Mutating an antibody against a YCII-related domain

The starting design was an antibody Fv placed against a YCII-related domain-containing protein from Dermacoccaceae, possibly just one domain of it. All structures and binding effects here came from computation rather than measurement.

Target sequence: MAIFTVQYTYTDDDAGRDKLRAEHREYLSGQEGVLLSGPYLDYPAGALIVVRAEDEDALNTVMDADPFYREQLVAERVVREYKPVLGRQSAGFIEE

Starting design: VH: EVQLVESGGSVVQPGRALRLSCAASGITFSSNRMYWVRQAPGKGLEWLGVIFTNPNQKYYADSVKGRFTISRDNSKNTLYLQMNSLRIEDTAVYYCAKGIFTVESEYFYIDVWGQGTTVTVSS VL: QSVLTQPRSVSGSPGQSVTISCTGTSSDVSSLDYVSWYQQHPGKAPKFMIYDATKRASGVPDRFSGSKSGNTASLIISGLQAEDEADYYCSSRAGGPHYVFGGGTQLTVL

Here is the predicted structure of the unmutated complex.
């Protein structure tokens, strides 16, 4: 199992995201591999999502089904393999 | 306790400029998104603009874009509104306000308001 | 460009309930899940009352509640008291970082 950072840059369709936000939150909350998710608080609008998956293909399968991505509300999705090394919460991320 | 106190409101002639200030206390000012809102006599509330915690991110209502500039000095816990080319229709009470981020909705709301400062534009 | 439409005035007697509506007219305000409500007494600053369409801000009495159905949000005030006489505004996001307020509703208590 690997950990990935997923960074969204959203489109300017704020109303579309508002309509789908509850479904998006429900989807991510139901994914055991989603370890952390939150929006950036400045512009451009976006989010950081930290996901455990077997590989990048498995990760992309999970993220492709996110209502925000599925409905084309994400202008750019950047995926990088990530190793949490330091911090009070890092042990929770590195458990298998 | 959060306090926002506006100052600098006065009576000015059309075409003149005026700068309003908003002094903040009881919060970490540099971590708060700040707003200006006005209310003309007998009228409703009109959102004017926002400045983010990054001071370079500023956005304005169309009614004031190009004439008004929002700025902040985080070292002085102070928000500013520079108003240029003032018009009679800019006569209003001007409020500063702060945002609050709600975790459960992942959304910003305007929660704390100052008492307002009055700007009158007349000849 | 978005408009939030409120009735100009509503009235009720002490102890009754009133409802103040807020109707969105564009796609930018069609998601009224994130409406906020403000109370303003004459000569005073607005007070944050309701957010997230239905949630009370800190210190707001439970006789104030919010609801949403379709493109209309509602502020419901039960057990009306004399001090509830005020102007009430709804607000929502309107395109990117922009906000809009409804035109305001004057509540008269008997």
């Amino acid at each position: 199992m690997a950990i990935f950072t997923v960074q969204y840059t959203y489109t300017d369709d704020d109303a579309g995201r508002d309509k789908l936000r509850a479904e998006h939150r429900e989807y991510l909350s139901g994914q055991e591999g989603v370890l952390l998710s939150g929006p950036y608080l400045d512009y451009p609008a976006g989010a950081l999502i930290v996901v455990r998956a077997e590989d990048e293909d498995a990760l992309n399968t999970v993220m492709d089904a996110d209502p925000f991505y599925r409905e084309q509300l994400v202008a750019e999705r950047v995926v990088r393999e990530y190793k949490p090394v330091l911090g009070r919460q890092s042990a929770g991320f590195i458990e298998e | 306790e959060v306090q926002l106190v506006e100052s600098g409101g006065s009576v000015v002639q059309p075409g003149r400029a005026l700068r309003l200030s908003c002094a903040a206390s009881g919060i970490t000012f540099s971590s708060n998104r700040m707003y200006w809102v006005r209310q003309a006599p007998g009228k409703g509330l009109e959102w004017l603009g926002v400045i983010f915690t990054n001071p370079n991110q500023k956005y304005y209502a169309d009614s004031v874009k190009g004439r008004f500039t929002i700025s902040r000095d985080n070292s002085k816990n102070t928000l500013y509104l520079q108003m240029n080319s003032l018009r009679i229709e800019d006569t209003a009470v001007y409020y500063c306000a702060k945002g609050i981020f709600t975790v459960e909705s992942e959304y910003f709301y305007i929660d704390v308001w100052g008492q307002g400062t009055t700007v009158t534009v007349s000849s | 460009q978005s408009v939030l439409t409120q009735p100009r005035s509503v009235s009720g007697s002490p102890g009754q309930s009133v409802t103040i509506s807020c109707t969105g007219t564009s796609s930018d305000v069609s998601s009224l899940d994130y409406v906020s409500w403000y109370q303003q007494h004459p000569g005073k600053a607005p007070k944050f009352m309701i957010y997230d369409a239905t949630k009370r801000a800190s210190g707001v009495p439970d006789r104030f509640s919010g609801s949403k159905s379709g493109n209309t949000a509602s502020l419901i005030i039960s057990g009306l008291q004399a001090e509830d006489e005020a102007d009430y505004y709804c607000s929502s996001r309107a395109g990117g970082p922009h906000y809009v307020f409804g035109g305001g509703t004057q509540l008269t208590v008997l």

With each chain numbered sequentially, heavy-chain Arg33, Phe52, Gln57 and Tyr59 and light-chain Pro97 gathered around the target's Leu41–Tyr43 loop. Heavy-chain Phe101 and Phe108 lay against target Leu41, and heavy-chain Glu106 formed a salt bridge with target Arg25. The light chain faced a charged helical stretch, its Arg93 pairing with target Asp18. Each design was compared with the parent, the best so far.

The first design combined heavy-chain Phe52Val + light-chain Ser31Asn + Gly95Ser, and predicted binding improved. Valine only grazed target Asp42 and Tyr43, where phenylalanine had packed, but heavy-chain Arg33 gained a hydrogen bond to that tyrosine, perhaps because the smaller neighbor left it room. Light-chain position 31 shifted from target Asp18 to Lys19, and light-chain Tyr34 left target Arg21. This became the parent.

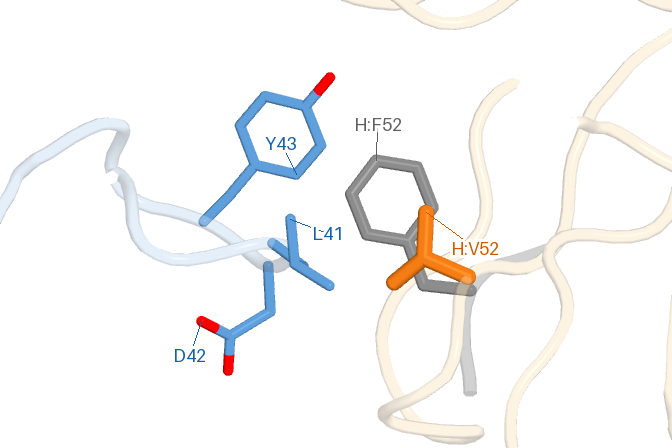
Heavy-chain Phe52Val by target Leu41, Asp42 and Tyr43, with the old side chain gray, the new one orange and target residues blue. In every panel, a dashed line is a polar contact in that particular model; the text goes by what most predictions agree on, which may be fewer bonds.

Scoring heavy-chain Val103Ile + Glu104Gln suggested essentially unchanged binding. Both positions hydrogen-bonded to target Arg25 through their backbones before and after, which may explain the tolerance for new side chains. The parent stayed.

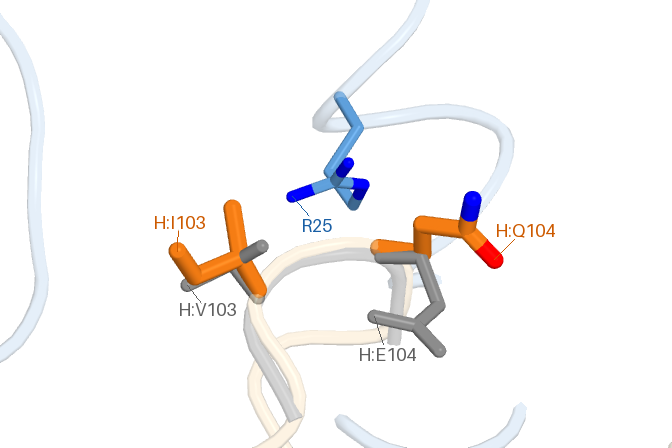
Heavy-chain Val103Ile + Glu104Gln by target Arg25.

With heavy-chain Glu104Gln + Tyr107Gln + light-chain Ser30Val present, the hold on the target was predicted to tighten. Heavy-chain Gln104 kept the backbone bond, and the other two positions remained peripheral. Light-chain Tyr34 gained a hydrogen bond to target Arg21, a plausible source of the benefit, while light-chain Asn31 left target Lys19. All three mutations were carried forward.

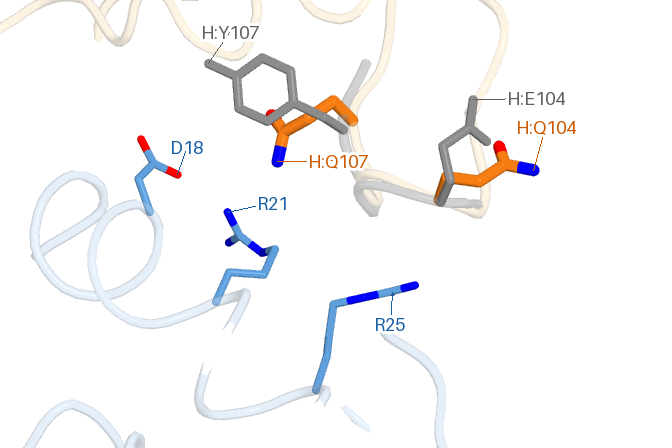
Heavy-chain Tyr107Gln + Glu104Gln by target Asp18, Arg21 and Arg25.

The model estimated that heavy-chain Tyr59Phe + Phe101His + light-chain Ser95Tyr greatly diminished binding. No reliable pose emerged. Heavy-chain Phe101 had rested on target Pro39 and Leu41, a nonpolar patch that probably suits histidine less well, though the other mutations could also have been responsible.

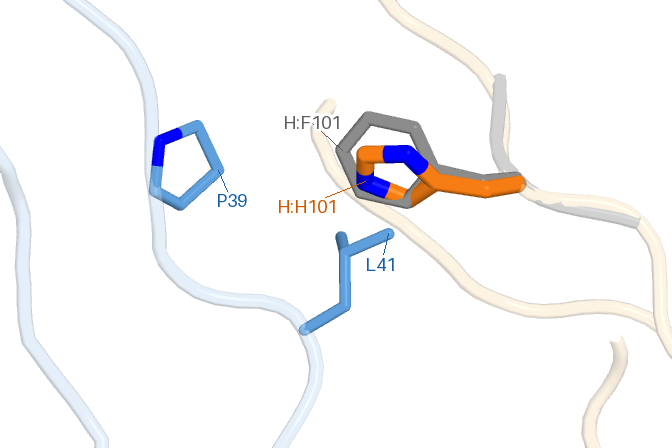
Heavy-chain Phe101His, overlaid on the parent's pose, by target Pro39 and Leu41.

Heavy-chain Thr53Glu + light-chain Tyr34Ile + Arg93Phe came out as a large predicted loss. The two hydrophobic replacements gave up the hydrogen bond to target Arg21 and the salt bridge to target Asp18, probably leaving those charges poorly served. A new salt bridge from heavy-chain Glu106 to target Arg21 evidently did not compensate.

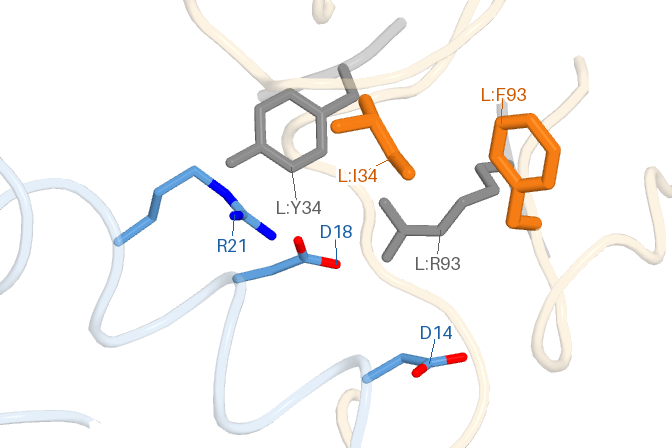
Light-chain Tyr34Ile + Arg93Phe by target Asp14, Asp18 and Arg21.

For heavy-chain Thr53Pro + Thr102Ser, the computed consequence was better binding. Neither new residue made lasting contact with the target. Elsewhere, light-chain Asp28 gained a salt bridge to target Lys19, and heavy-chain Phe101 left target Pro39. The effect was presumably indirect, perhaps through loop shape. This design became the parent.

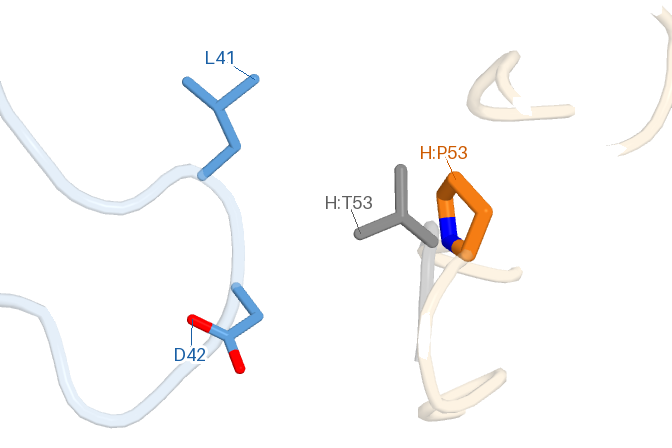
Heavy-chain Thr53Pro by target Leu41 and Asp42.

Evaluating heavy-chain Val103Ile + light-chain Ala57Pro suggested little change in binding. The isoleucine's backbone bonded to target Arg25, which valine had only brushed in this parent, but heavy-chain Val52 lost its packing on target Tyr43. The proline lay outside the interface. Neither mutation was kept.

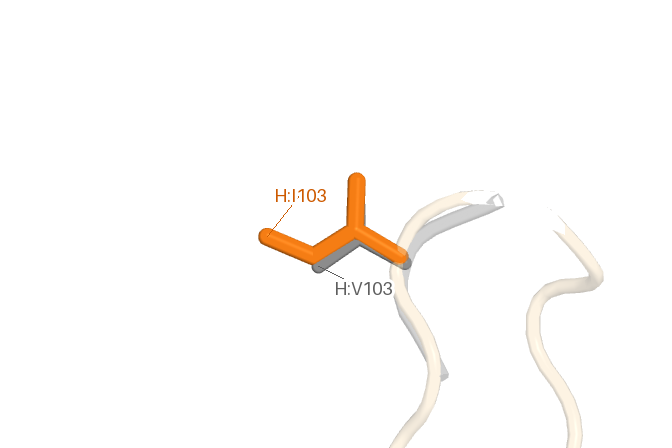
Heavy-chain Val103Ile, with no target residue near enough to draw.

Given light-chain Asn31Arg + Tyr34Glu + Ser95Tyr, the hold was expected to loosen sharply. The complex could not be placed with confidence. Light-chain Asn31 and Tyr34 had both packed on target Asp18, and a glutamate there may have been repelled while also removing the aromatic ring.

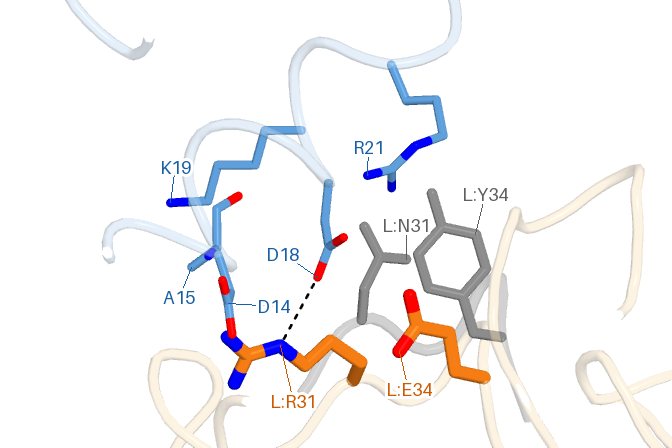
Light-chain Asn31Arg + Tyr34Glu by target Asp14, Ala15, Asp18, Lys19 and Arg21.

By the model's estimate, heavy-chain Glu106Gln + light-chain Gly96Arg severely weakened binding. The pose was uncertain, but neutral glutamine could not have kept the salt bridge to target Arg25. Arginine also added bulk and charge where glycine had offered a backbone bond to target Asp14. Either might have mattered.

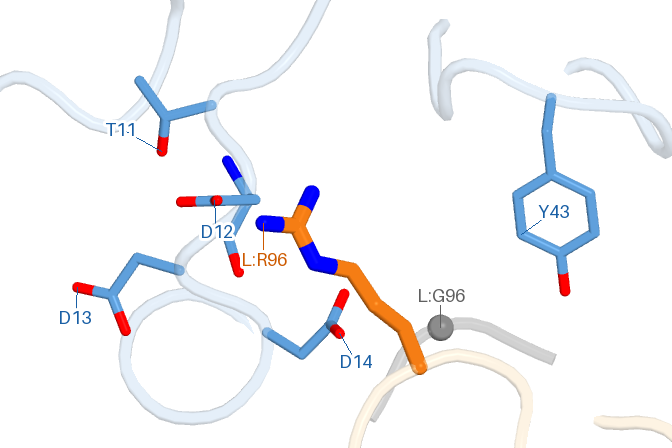
Light-chain Gly96Arg, overlaid on the parent's pose, by target Thr11, Asp12, Asp13, Asp14 and Tyr43.

Heavy-chain Arg33Ile + Gln107Tyr + light-chain Ser27Trp amounted to a large loss in predicted binding. Isoleucine still packed on target Tyr43 but lacked arginine's hydrogen bonds to that residue and to the target Leu41 backbone. Heavy-chain Gln57 also let go of the tyrosine, and the salt bridge to target Lys19 vanished. Neither new aromatic found a steady partner. Packing alone seemed insufficient at heavy-chain position 33.

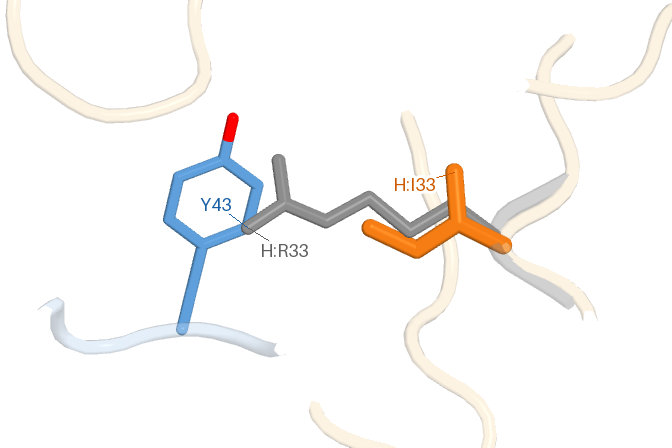
Heavy-chain Arg33Ile by target Tyr43, with the parent overlaid on the new pose.

In the case of heavy-chain Glu106Pro + light-chain Arg93Asp + Gly96Asn, modelled binding worsened drastically. There was no trustworthy pose to inspect. The mutations removed the charged partners of target Arg25 and Asp18 and put a like charge beside the latter, a likely explanation.

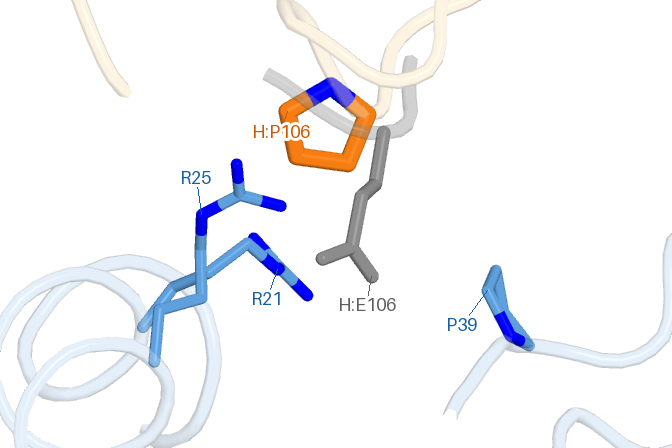
Heavy-chain Glu106Pro, overlaid on the parent's pose, by target Arg21, Arg25 and Pro39.

Scoring heavy-chain Ser105Gly + light-chain Ser95Ala pointed to poorer binding. These positions only skimmed target Arg21 and Asp14, respectively, before and after. Contacts were actually gained, including a hydrogen bond from heavy-chain Gln107 to target Asp18, so they did not explain the result.

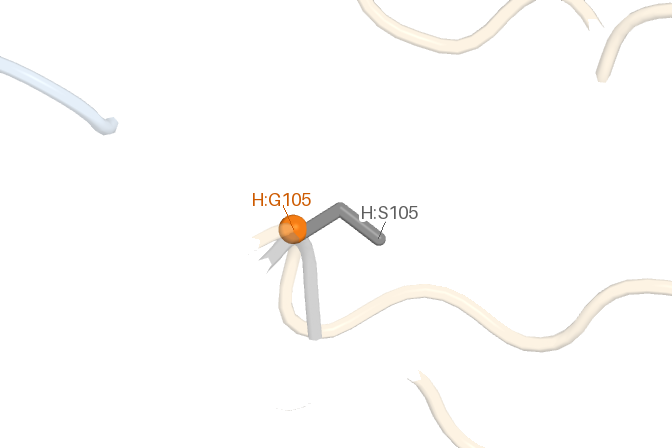
Heavy-chain Ser105Gly, with no target residue near enough to draw.

With heavy-chain Val52Phe + Ser102Thr + light-chain Asn31Ser, all reversions, the hold was predicted to loosen. Phenylalanine packed on target Asp42 and Tyr43, as valine did in this parent, but heavy-chain Arg33 and Tyr59 both lost contact with that tyrosine. The ring may have crowded them out. The other two positions behaved as before.

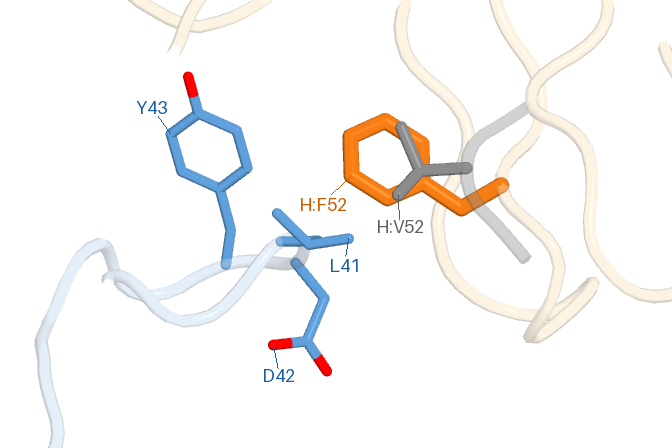
Heavy-chain Val52Phe by target Leu41, Asp42 and Tyr43.

The model estimated that heavy-chain Val52Phe + light-chain Ala94Leu + Gly96Tyr reduced binding. The new tyrosine kept the backbone bond to target Asp14, added a hydrogen bond to the target Asp42 backbone and packed on target Tyr43 and Ala45. Yet heavy-chain Arg33 again lost target Tyr43, supporting the idea that phenylalanine obstructed it, although no design tested that mutation alone.

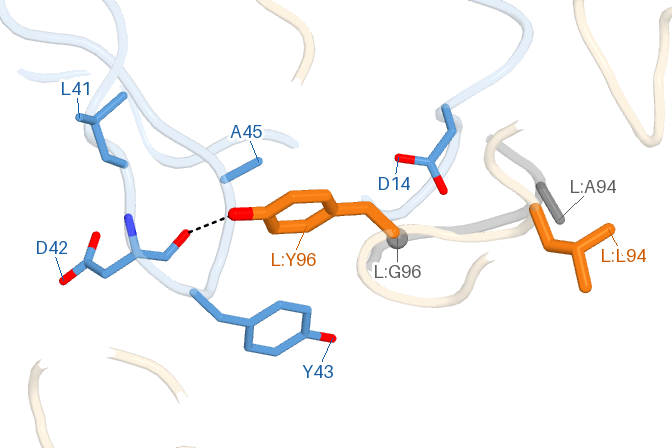
Light-chain Gly96Tyr + Ala94Leu by target Asp14, Leu41, Asp42, Tyr43 and Ala45.

Heavy-chain Arg33Lys + light-chain Arg93Pro looked, by prediction, like a major loss for binding. No dependable pose was found. Lysine kept the charge but perhaps could not bridge target Leu41 and Tyr43 as arginine's branched tip had, and proline offered target Asp18 no salt bridge.

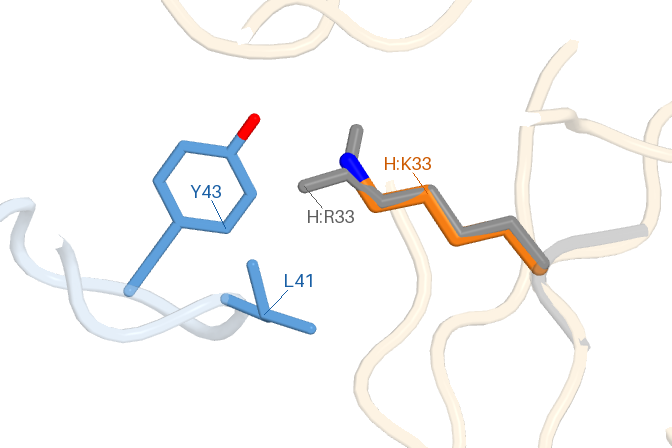
Heavy-chain Arg33Lys, overlaid on the parent's pose, by target Leu41 and Tyr43.

For heavy-chain Phe101His + light-chain Asn31Asp + Tyr34Glu, computed binding fell steeply. The pose was unresolved, but the likely problems were familiar: a polar ring facing target Leu41, and now two acids where neutral residues had packed on target Asp18.

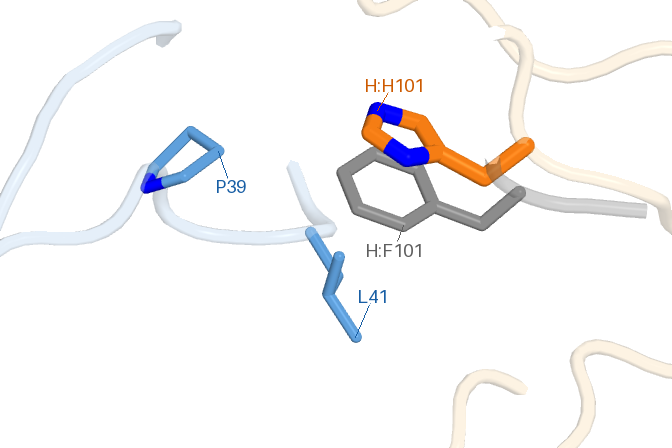
Heavy-chain Phe101His by target Pro39 and Leu41.

The best design overall was therefore the last parent, carrying heavy-chain Phe52Val + Thr53Pro + Thr102Ser + Glu104Gln + Tyr107Gln and light-chain Ser30Val + Ser31Asn + Gly95Ser. It was predicted to bind far better than the start, with moderate confidence in its interface.

Final design: VH: EVQLVESGGSVVQPGRALRLSCAASGITFSSNRMYWVRQAPGKGLEWLGVIVPNPNQKYYADSVKGRFTISRDNSKNTLYLQMNSLRIEDTAVYYCAKGIFSVQSEQFYIDVWGQGTTVTVSS VL: QSVLTQPRSVSGSPGQSVTISCTGTSSDVVNLDYVSWYQQHPGKAPKFMIYDATKRASGVPDRFSGSKSGNTASLIISGLQAEDEADYYCSSRASGPHYVFGGGTQLTVL

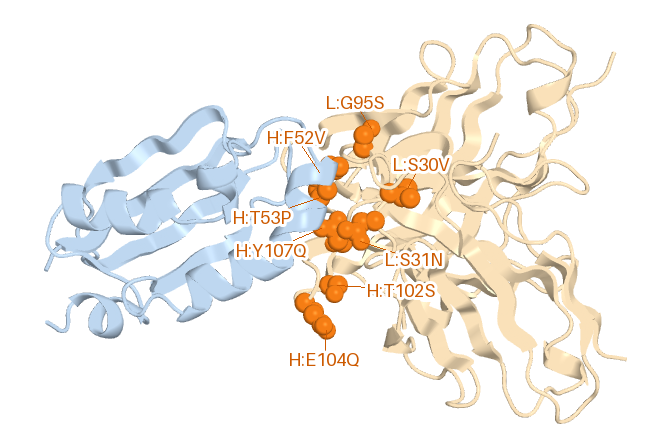
The final complex, target pale blue and binder pale orange, with side chains that differ from the start as orange spheres.

Because mutations came in groups, the lessons for single positions are inferences. At the target's Leu41–Tyr43 loop, the predictions favored heavy-chain Arg33 for hydrogen bonding, with a compact valine at heavy-chain position 52. Heavy-chain Gln57 and Tyr59 and light-chain Pro97 completed the surroundings of target Tyr43, while heavy-chain Phe101 and Phe108 gave target Leu41 nonpolar cover.

On the helical surface, they favored complementary charges: heavy-chain Glu106 for target Arg25, light-chain Arg93 for target Asp18 and, more tentatively, light-chain Asp28 for target Lys19. Light-chain Tyr34 supplied both a ring for target Asp18 and a hydrogen bond to target Arg21. The changes to avoid, by these predictions, were replacing either binder arginine or heavy-chain Glu106, putting acids beside target Asp18, making heavy-chain position 101 polar and restoring bulk at heavy-chain position 52.